The target was the UPF0235 protein A3B68_05235 from an unclassified member of Candidatus Melainabacteria, possibly represented here by a single domain. The site was a surface of strands and adjoining loops, and the binder was a helical miniprotein of 73 residues. All structures and binding outcomes were computed, and none was measured experimentally.

Target sequence: MNKLNWFTENKNQILLNIYVIPRSSRTEIVGIHDNHLKIKLKSPPVDNEANEELIRFISKKLNVPKSNIEIIKGNNQKRKTISIAGCEYKMIKGLIS

Starting binder sequence: SPARERRMAEARELLERARRAGLERNPRALRAMRTLEVLLEDDEEELPAAEEARQGRIAERNMAEVRRILAQQ

The two are predicted to dock like this:
Amino acid sequence: MNKLNWFTENKNQILLNIYVIPRSSRTEIVGIHDNHLKIKLKSPPVDNEANEELIRFISKKLNVPKSNIEIIKGNNQKRKTISIAGCEYKMIKGLIS
Amino acid sequence: SPARERRMAEARELLERARRAGLERNPRALRAMRTLEVLLEDDEEELPAAEEARQGRIAERNMAEVRRILAQQ
Repeated sequence: MNKLNWFTENKNQILLNIYVIPRSSRTEIVGIHDNHLKIKLKSPPVDNEANEELIRFISKKLNVPKSNIEIIKGNNQKRKTISIAGCEYKMIKGLIS
Repeated sequence: SPARERRMAEARELLERARRAGLERNPRALRAMRTLEVLLEDDEEELPAAEEARQGRIAERNMAEVRRILAQQ
């Protein structure tokens, strides 16, 4: 993964670098900072709740099944790398515009 | 850890074999190969045991997928 960019695109796959801000009032994308897509989540930073919220949010936002989304690194950390199968850059470019 | 280092060396060897076989043209193989590459990027830092175990399971699953597709060649 290229740490100098918030995403990497491969054929039929997007890899995202995400920074999670827990315990927020709303689930929303904040923007790009330090080569990470910053996302506010409502869940506390415990175990699977924030991860499930994150996966649901990305699934709904990109209209891809939750089973296509996997946290590859940082399962229990604020900095996460996720893999999204069946996803192309044109689907994610709208996340920050 | 020695187990993580062995797995990572195995993944590197498998990726070389897959590239030589042109496996990146298969979308499932490419996804597995790219996931393995992500896991190999930060191999110097020590991980908490739970994270190391979880990444290990992800690596083994993706290595198995690459091996399966190689065997179909």

In the starting model, the binder's second helix lay against target residues including Asn10, Gln13, Leu15, Ile72 and Lys73, while its third helix followed the target from Glu70 to Asn75. Each candidate was compared with the parent sequence, meaning the best design up to that point.

## Candidate 1

For valine 38 to glutamine, glutamate 41 to methionine and arginine 54 to leucine, the prediction was much weaker binding. In the parent, Val38 of the second helix rested on the target's Leu15, Lys73 and Thr81, and Glu41, in a loop, grazed its Asn2 and Lys73. Arg54 of the third helix hydrogen-bonded to the target's Ile71 backbone, which a leucine side chain cannot do. The candidate had no reliable placement, so the cause remained open.

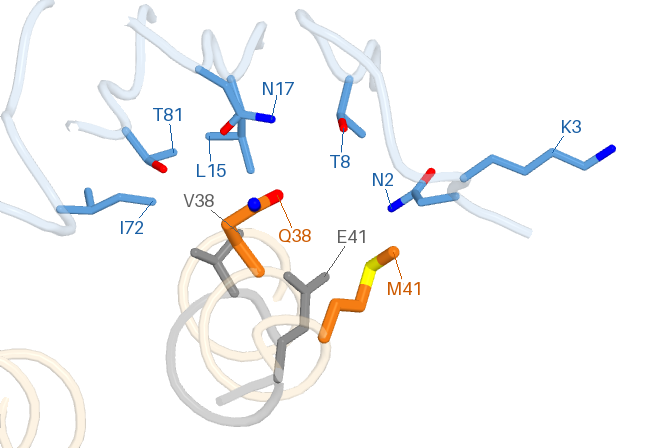
Valine 38 to glutamine and glutamate 41 to methionine, with old side chains in gray, new ones in orange and target residues, including Lys3, Leu15 and Thr81, in blue. Throughout, dashed lines are the polar contacts of just the one model drawn; the text follows the consensus of the predictions, so the two can differ.

## Candidate 2

In terms of predicted binding, arginine 31 to glutamate was a large step backward. Arg31, in the second helix, had lain against the target's Gln13 and Ala85, whereas the glutamate variant could not be positioned with confidence. Negative charge may be unwelcome here, although those neutral partners offered no direct explanation.

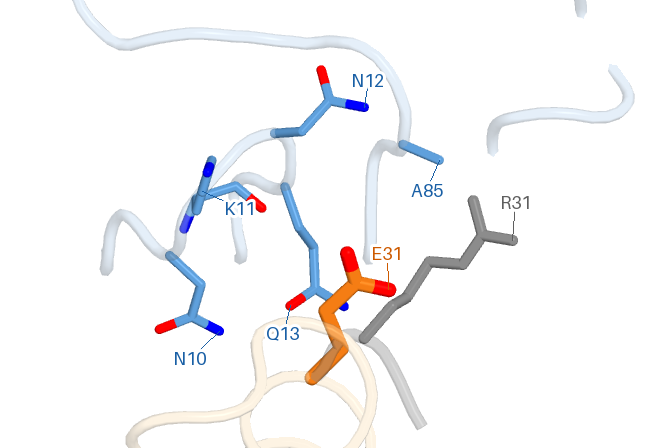
Arginine 31 to glutamate, near the target's Asn10, Gln13 and Ala85.

## Candidate 3

With arginine 31 to serine, valine 38 to leucine and isoleucine 58 to tyrosine, affinity was expected to fall sharply. The changes shortened the side chain facing the target's Gln13 and enlarged those facing its Leu15 and Ile72, the latter from the third helix. Crowding was plausible, but no dependable complex emerged to show it.

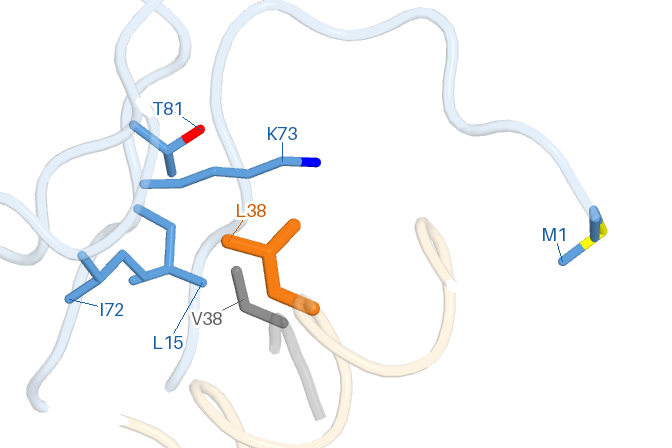
Valine 38 to leucine, near the target's Leu15, Ile72, Lys73 and Thr81.

## Candidate 4

Leucine 39 to phenylalanine with arginine 54 to alanine drew a prediction of weaker binding. Leu39, in the second helix, had packed against the target's Ile72, and Arg54 had reached its Ile71 backbone and Asn75. Either the added ring or the lost hydrogen-bond donor could have been responsible, and the binding geometry was left uncertain.

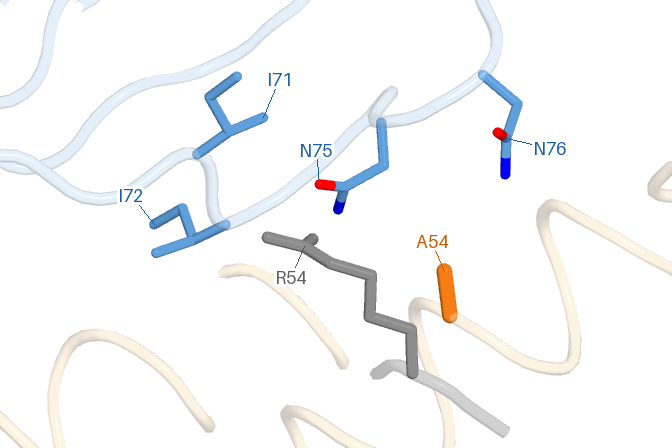
Arginine 54 to alanine, near the target's Ile71, Ile72 and Asn75.

## Candidate 5

Valine 38 to tyrosine, glutamate 41 to leucine and aspartate 42 to arginine were together a major setback for modelled binding. No trustworthy arrangement was found. The acidic loop residues had only brushed the target's Lys73, but replacing them made the loop more positive beside that lysine. Tyrosine may also have been too large for the space Val38 occupied.

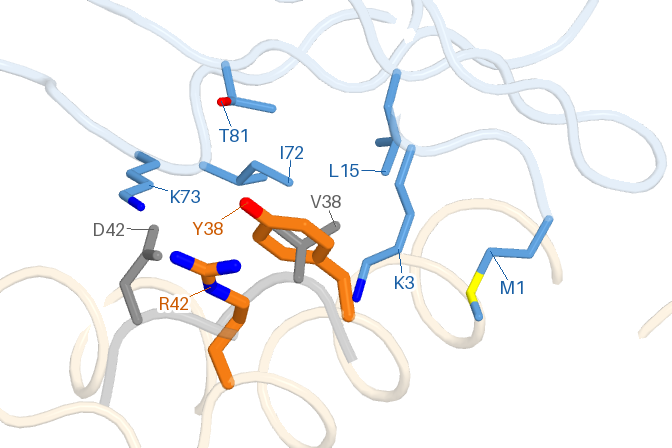
Valine 38 to tyrosine and aspartate 42 to arginine, near the target's Lys3, Leu15 and Lys73.

## Candidate 6

Given arginine 31 to phenylalanine, arginine 34 to histidine and glutamine 55 to isoleucine, predicted affinity decreased. Phe31 spread over the target's Glu9, Asn10 and Gln13 through Leu15. His34, in the second helix, hydrogen-bonded to the target's Thr8 instead of Asn10, and Ile55, in the third, packed on the Ile72 that glutamine had only skimmed.

The binder shifted, however, separating its Thr35 from the target's Ile72 and costing its Val38 both the Leu15 contact and a backbone hydrogen bond to Lys73. These losses may have outweighed the new packing.

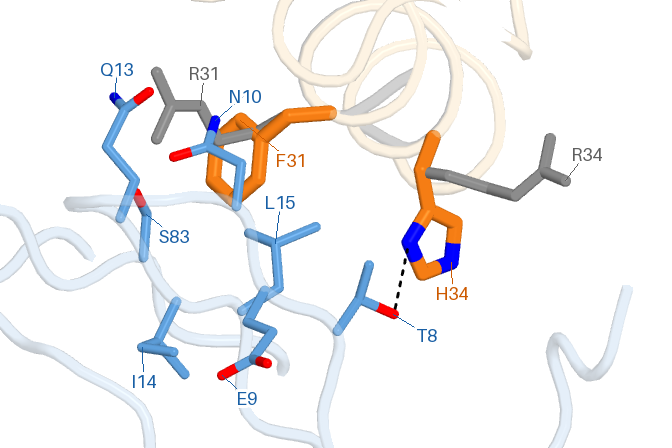
Arginine 31 to phenylalanine and arginine 34 to histidine, near the target's Thr8, Asn10, Gln13 and Leu15, with the old binder laid onto the new pose.

## Candidate 7

For leucine 30 to lysine, aspartate 42 to tyrosine and glutamate 51 to glycine, the computed verdict was much worse, with no credible bound position. Leu30 of the second helix had touched the target's Lys11, where another lysine might be repelled, and Asp42 had been marginal. Glycine removed the side chain with which Glu51 bonded to the target's Gly74 and Asn75 backbone, and may have loosened the third helix.

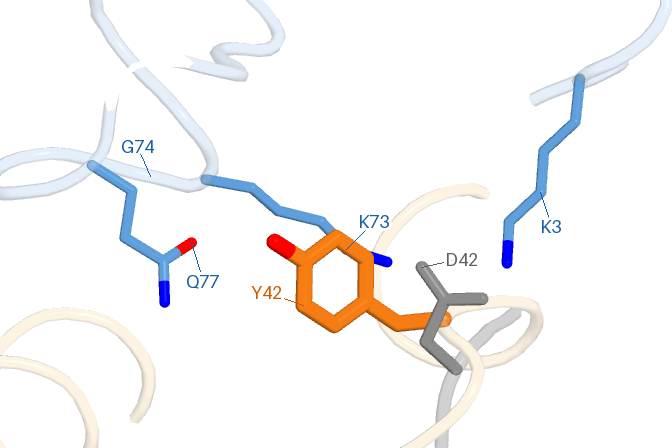
Aspartate 42 to tyrosine, near the target's Lys3, Lys73 and Gln77, with the variant laid onto the earlier design's pose.

## Candidate 8

As to predicted binding, threonine 35 to valine with glutamate 52 to valine was an improvement, and both changes were carried forward. Val35, in the second helix, packed on the target's Ile72 as threonine had, but with a methyl group replacing the hydroxyl, which may better suit a nonpolar partner. Position 52, in the third helix, made no stable target contact in either form, and the binder's Val38 lost touch with the target's Leu15. Neither change was tested alone.

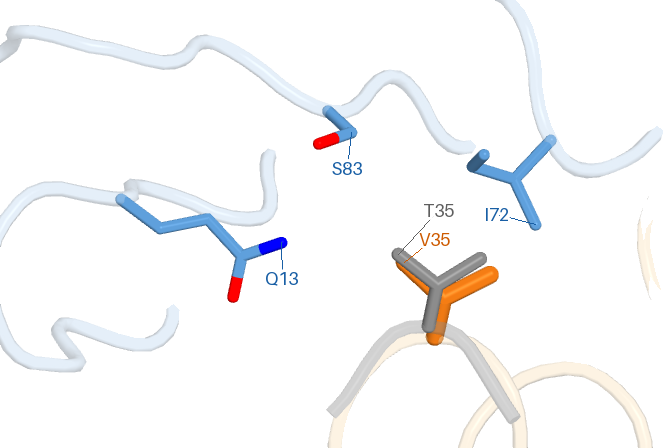
Threonine 35 to valine, near the target's Gln13, Ile72 and Ser83.

## Candidate 9

With arginine 31 to proline and arginine 54 to lysine, affinity was expected to stay about level, and the parent sequence was retained. Pro31 preserved the packing and backbone hydrogen bond to the target's Gln13, suggesting that positive charge was dispensable there. Lys54 kept the bond to the target's Ile71 backbone and exchanged one to Ile72 for one to Asn75. Elsewhere, the binder's Glu41 gained a salt bridge to the target's Lys3, while its Leu39 left Ile72.

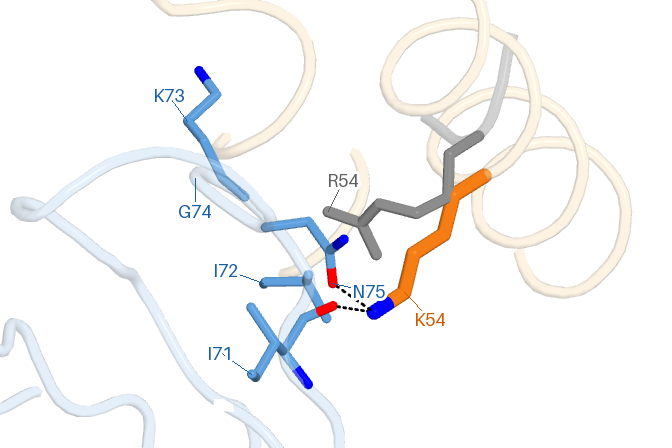
Arginine 54 to lysine, near the target's Ile71, Ile72 and Asn75.

## Candidate 10

The prediction for glutamate 46 to leucine with isoleucine 58 to valine was weaker binding. Loop position 46 had no lasting target contact before or after. Ile58 had spanned the target's Glu70 and Ile72, but the shorter valine reached only Ile72. Binder contacts with the target's Thr81 and Ile72 were lost elsewhere as others formed with Lys73. Reduced packing at position 58 was a plausible, though not isolated, cause.

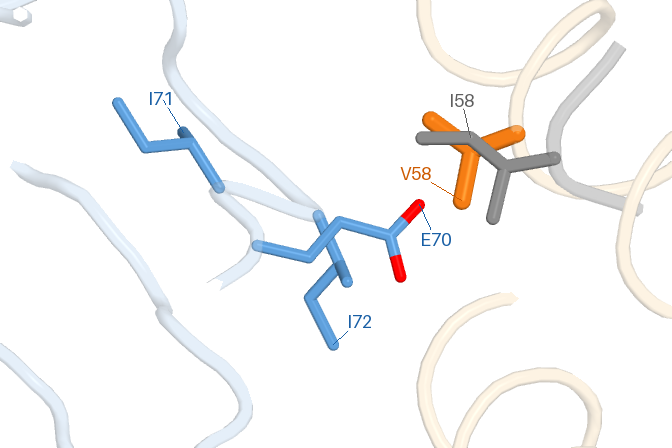
Isoleucine 58 to valine, near the target's Glu70, Ile71 and Ile72.

## Candidate 11

For modelled binding, arginine 34 to threonine was a step forward, and it entered the parent sequence. Threonine kept the hydrogen bond to the target's Asn10 while giving up arginine's packing against it. The binder's Val38 moved from the target's Thr81 to Leu15, its Leu39 moved from Ile72 to Lys73, and its Arg54 released the Ile72 backbone. A compact polar side chain may have satisfied Asn10 while letting the helix settle more favorably.

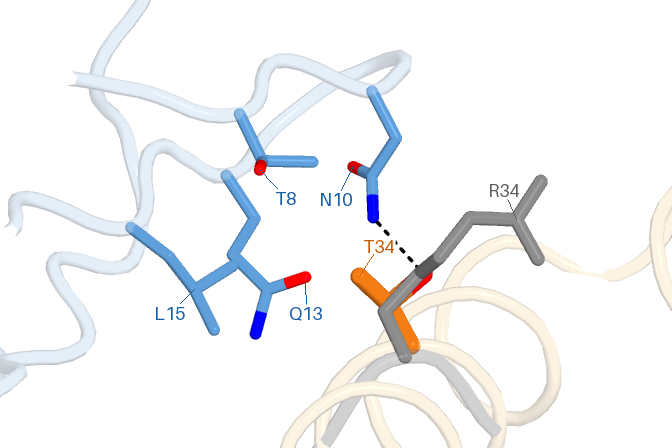
Arginine 34 to threonine, near the target's Thr8, Asn10 and Leu15.

## Candidate 12

Following leucine 39 to alanine, glutamate 51 to arginine and arginine 54 to glutamate, predicted affinity dropped steeply, and the binder had no well-defined placement. Alanine removed most of the side chain that had rested on the target's Lys73. The charge swap probably mismatched the target backbone, since Glu51 had been an acceptor for Gly74 and Asn75 and Arg54 a donor for Ile71.

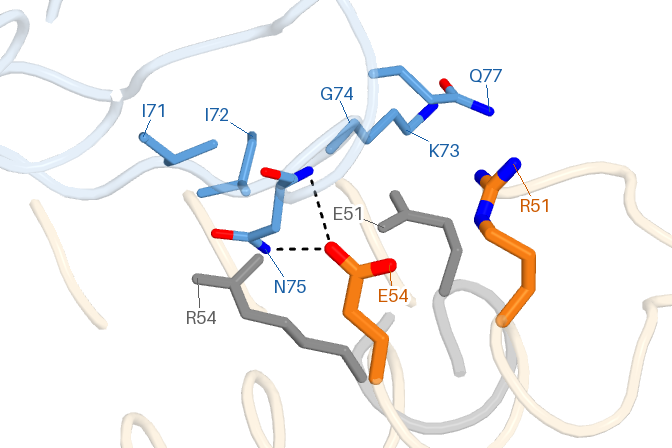
Glutamate 51 to arginine and arginine 54 to glutamate, near the target's Ile71, Gly74 and Asn75.

## Candidate 13

Glutamate 10 to glutamine with glutamine 55 to leucine received a prediction of poorer binding. The binder's position 10, in the first helix, had no persistent target contact, while Leu55 turned a glancing contact with the target's Ile72 into packing. The binder shifted, its Pro27 and Arg31 engaging the target's Lys11 and its Thr34 reaching Leu15. In exchange, its Val38 and Leu39 lost interactions with the target's Lys73, and its Glu51 with Gly74. The contacts did not establish why the balance was unfavorable.

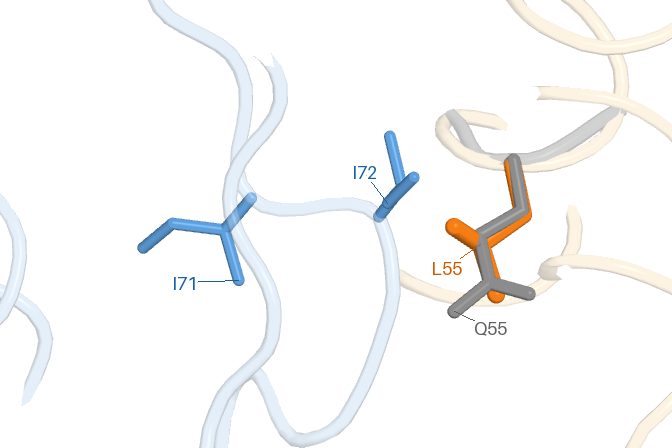
Glutamine 55 to leucine, near the target's Ile71 and Ile72, with the old binder laid onto the new pose.

## Candidate 14

In predicted binding, glutamate 10 to glutamine, glutamine 55 to leucine and glutamate 60 to glutamine fell far behind the parent sequence. Neither position 10 nor position 60, in the third helix, engaged the target steadily, and Leu55 now only grazed its Ile72. The gains at the target's Lys11 and losses at Lys73 recurred. Only Gln60 distinguished this candidate from the previous one, so its apparent cost in this setting was presumably indirect.

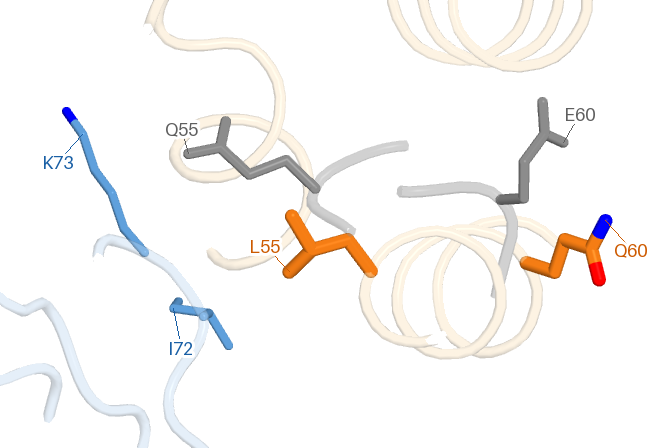
Glutamine 55 to leucine and glutamate 60 to glutamine, with the target's Ile72 and Lys73.

## Candidate 15

With arginine 7 to tryptophan, glutamine 55 to leucine and glutamate 60 to glutamine, affinity was predicted to rise, and all three changes were adopted. Leu55 packed on the target's Ile72, a good match between nonpolar side chains, while Trp7, in the first helix, and Gln60 made no sustained target contact. The other contact shifts resembled those of candidate 14 and so did not explain the opposite result. Having Trp7, keeping the binder's Glu10, or both may have helped position the helices.

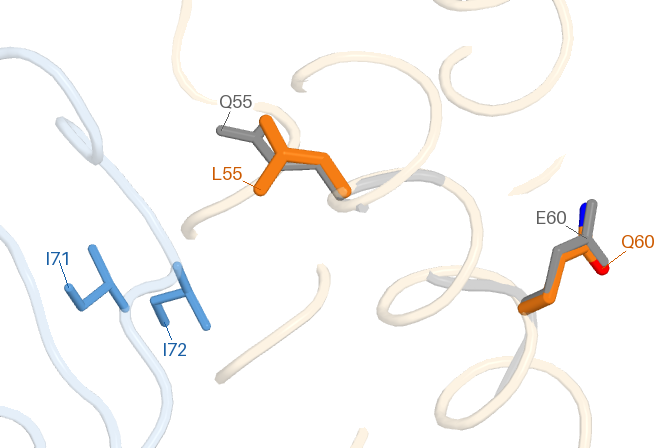
Glutamine 55 to leucine and glutamate 60 to glutamine, with the target's Ile71 and Ile72 and the old binder laid onto the new pose.

## Candidate 16

For arginine 61 to tyrosine, the prediction was far weaker binding. Arg61, in the third helix, had formed a salt bridge with the target's Glu70, whereas the uncharged tyrosine held no steady contact. Because this was the only change, it pointed to the charge pair as an important anchor.

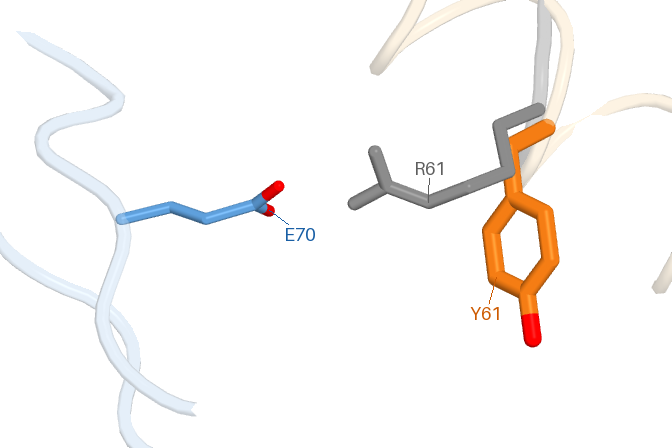
Arginine 61 to tyrosine, with the target's Glu70.

## Candidate 17

Leucine 30 to tyrosine was a large loss in terms of computed binding. Leu30 packed on the target's Asn10 in this parent, and tyrosine did the same, so the contacts did not account for the decline. The ring's bulk or its hydroxyl may have fitted poorly.

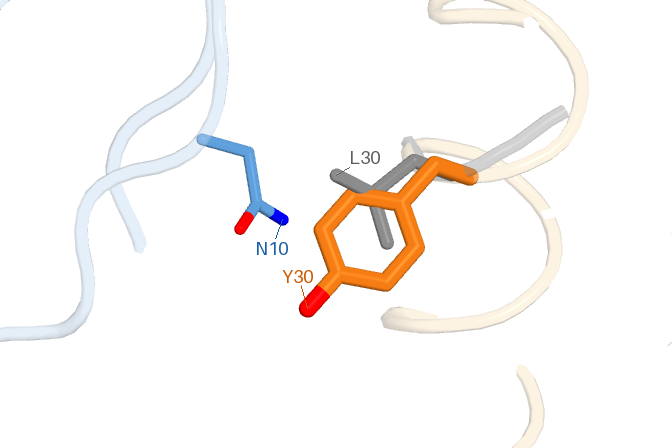
Leucine 30 to tyrosine, with the target's Asn10.

## Candidate 18

With leucine 30 to phenylalanine, expected affinity also fell steeply. Packing against the target's Asn10 again persisted. Since phenylalanine lacks tyrosine's hydroxyl, the size or shape of the aromatic ring was the likelier problem in both candidates.

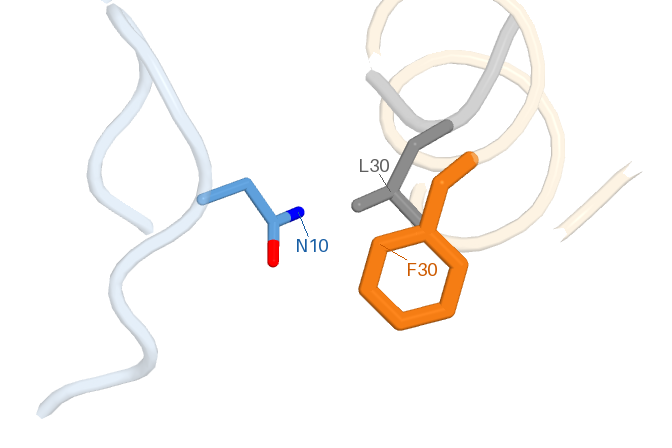
Leucine 30 to phenylalanine, with the target's Asn10.

## Candidate 19

Glutamate 45 to aspartate with arginine 54 to lysine yielded a prediction of much poorer binding. Glu45, in the loop, had packed against and hydrogen-bonded to the target's Gln77, contacts the shorter aspartate did not maintain. Lys54 bonded to the target's Asn75 but lost the Ile71 backbone, which it had retained in candidate 9. The binder's Glu51 gained bonds to the target backbone, while its Arg31, Val38 and Leu39 lost interactions with Lys11, Lys73 and Ile72, respectively. Both conservative changes may have sacrificed necessary reach.

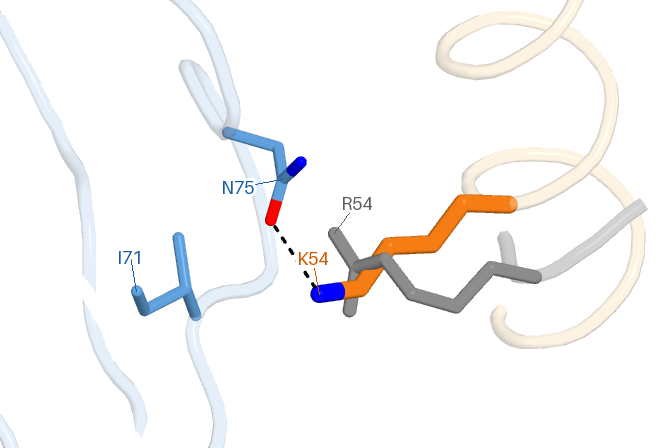
Arginine 54 to lysine, near the target's Ile71 and Asn75.

## The resulting design

Candidate 15 was the best overall, with a confidently modelled interface and predicted binding far better than that of the starting design. It differed from the start at Trp7, Thr34, Val35, Val52, Leu55 and Gln60.

Final binder sequence: SPARERWMAEARELLERARRAGLERNPRALRAMTVLEVLLEDDEEELPAAEVARLGRIAQRNMAEVRRILAQQ

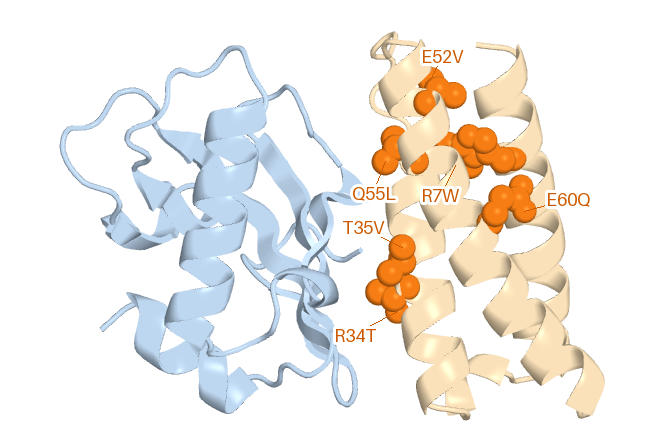
The whole final complex, with the target in pale blue, the binder in pale orange and the side chains that differ from the start as orange spheres.

The predictions favored a nonpolar, aliphatic cluster around the target's Ile72, supplied by the binder's Val35, Val38, Leu39, Leu55 and Ile58. Toward the target's Asn10, they favored a small hydrogen-bonding side chain at binder position 34 and leucine at position 30, with Pro27 and Arg31 meeting the neighboring Lys11.

Around this core, the preferred design placed the binder's Arg61 against the target's Glu70 and its Arg54 against the Ile71 backbone. Binder glutamates at positions 41, 45 and 51 met the target's Lys3 and Lys73, its Gln77 and its Asn75, respectively.

Single changes gave the clearest predictions of what to avoid: aromatic rings at binder position 30, glutamate at 31 and loss of the salt bridge at 61. Larger side chains at 38, shorter ones at 45 or 58 and loss of the donor at 54 also accompanied weaker predicted binding, but only in combination with other changes.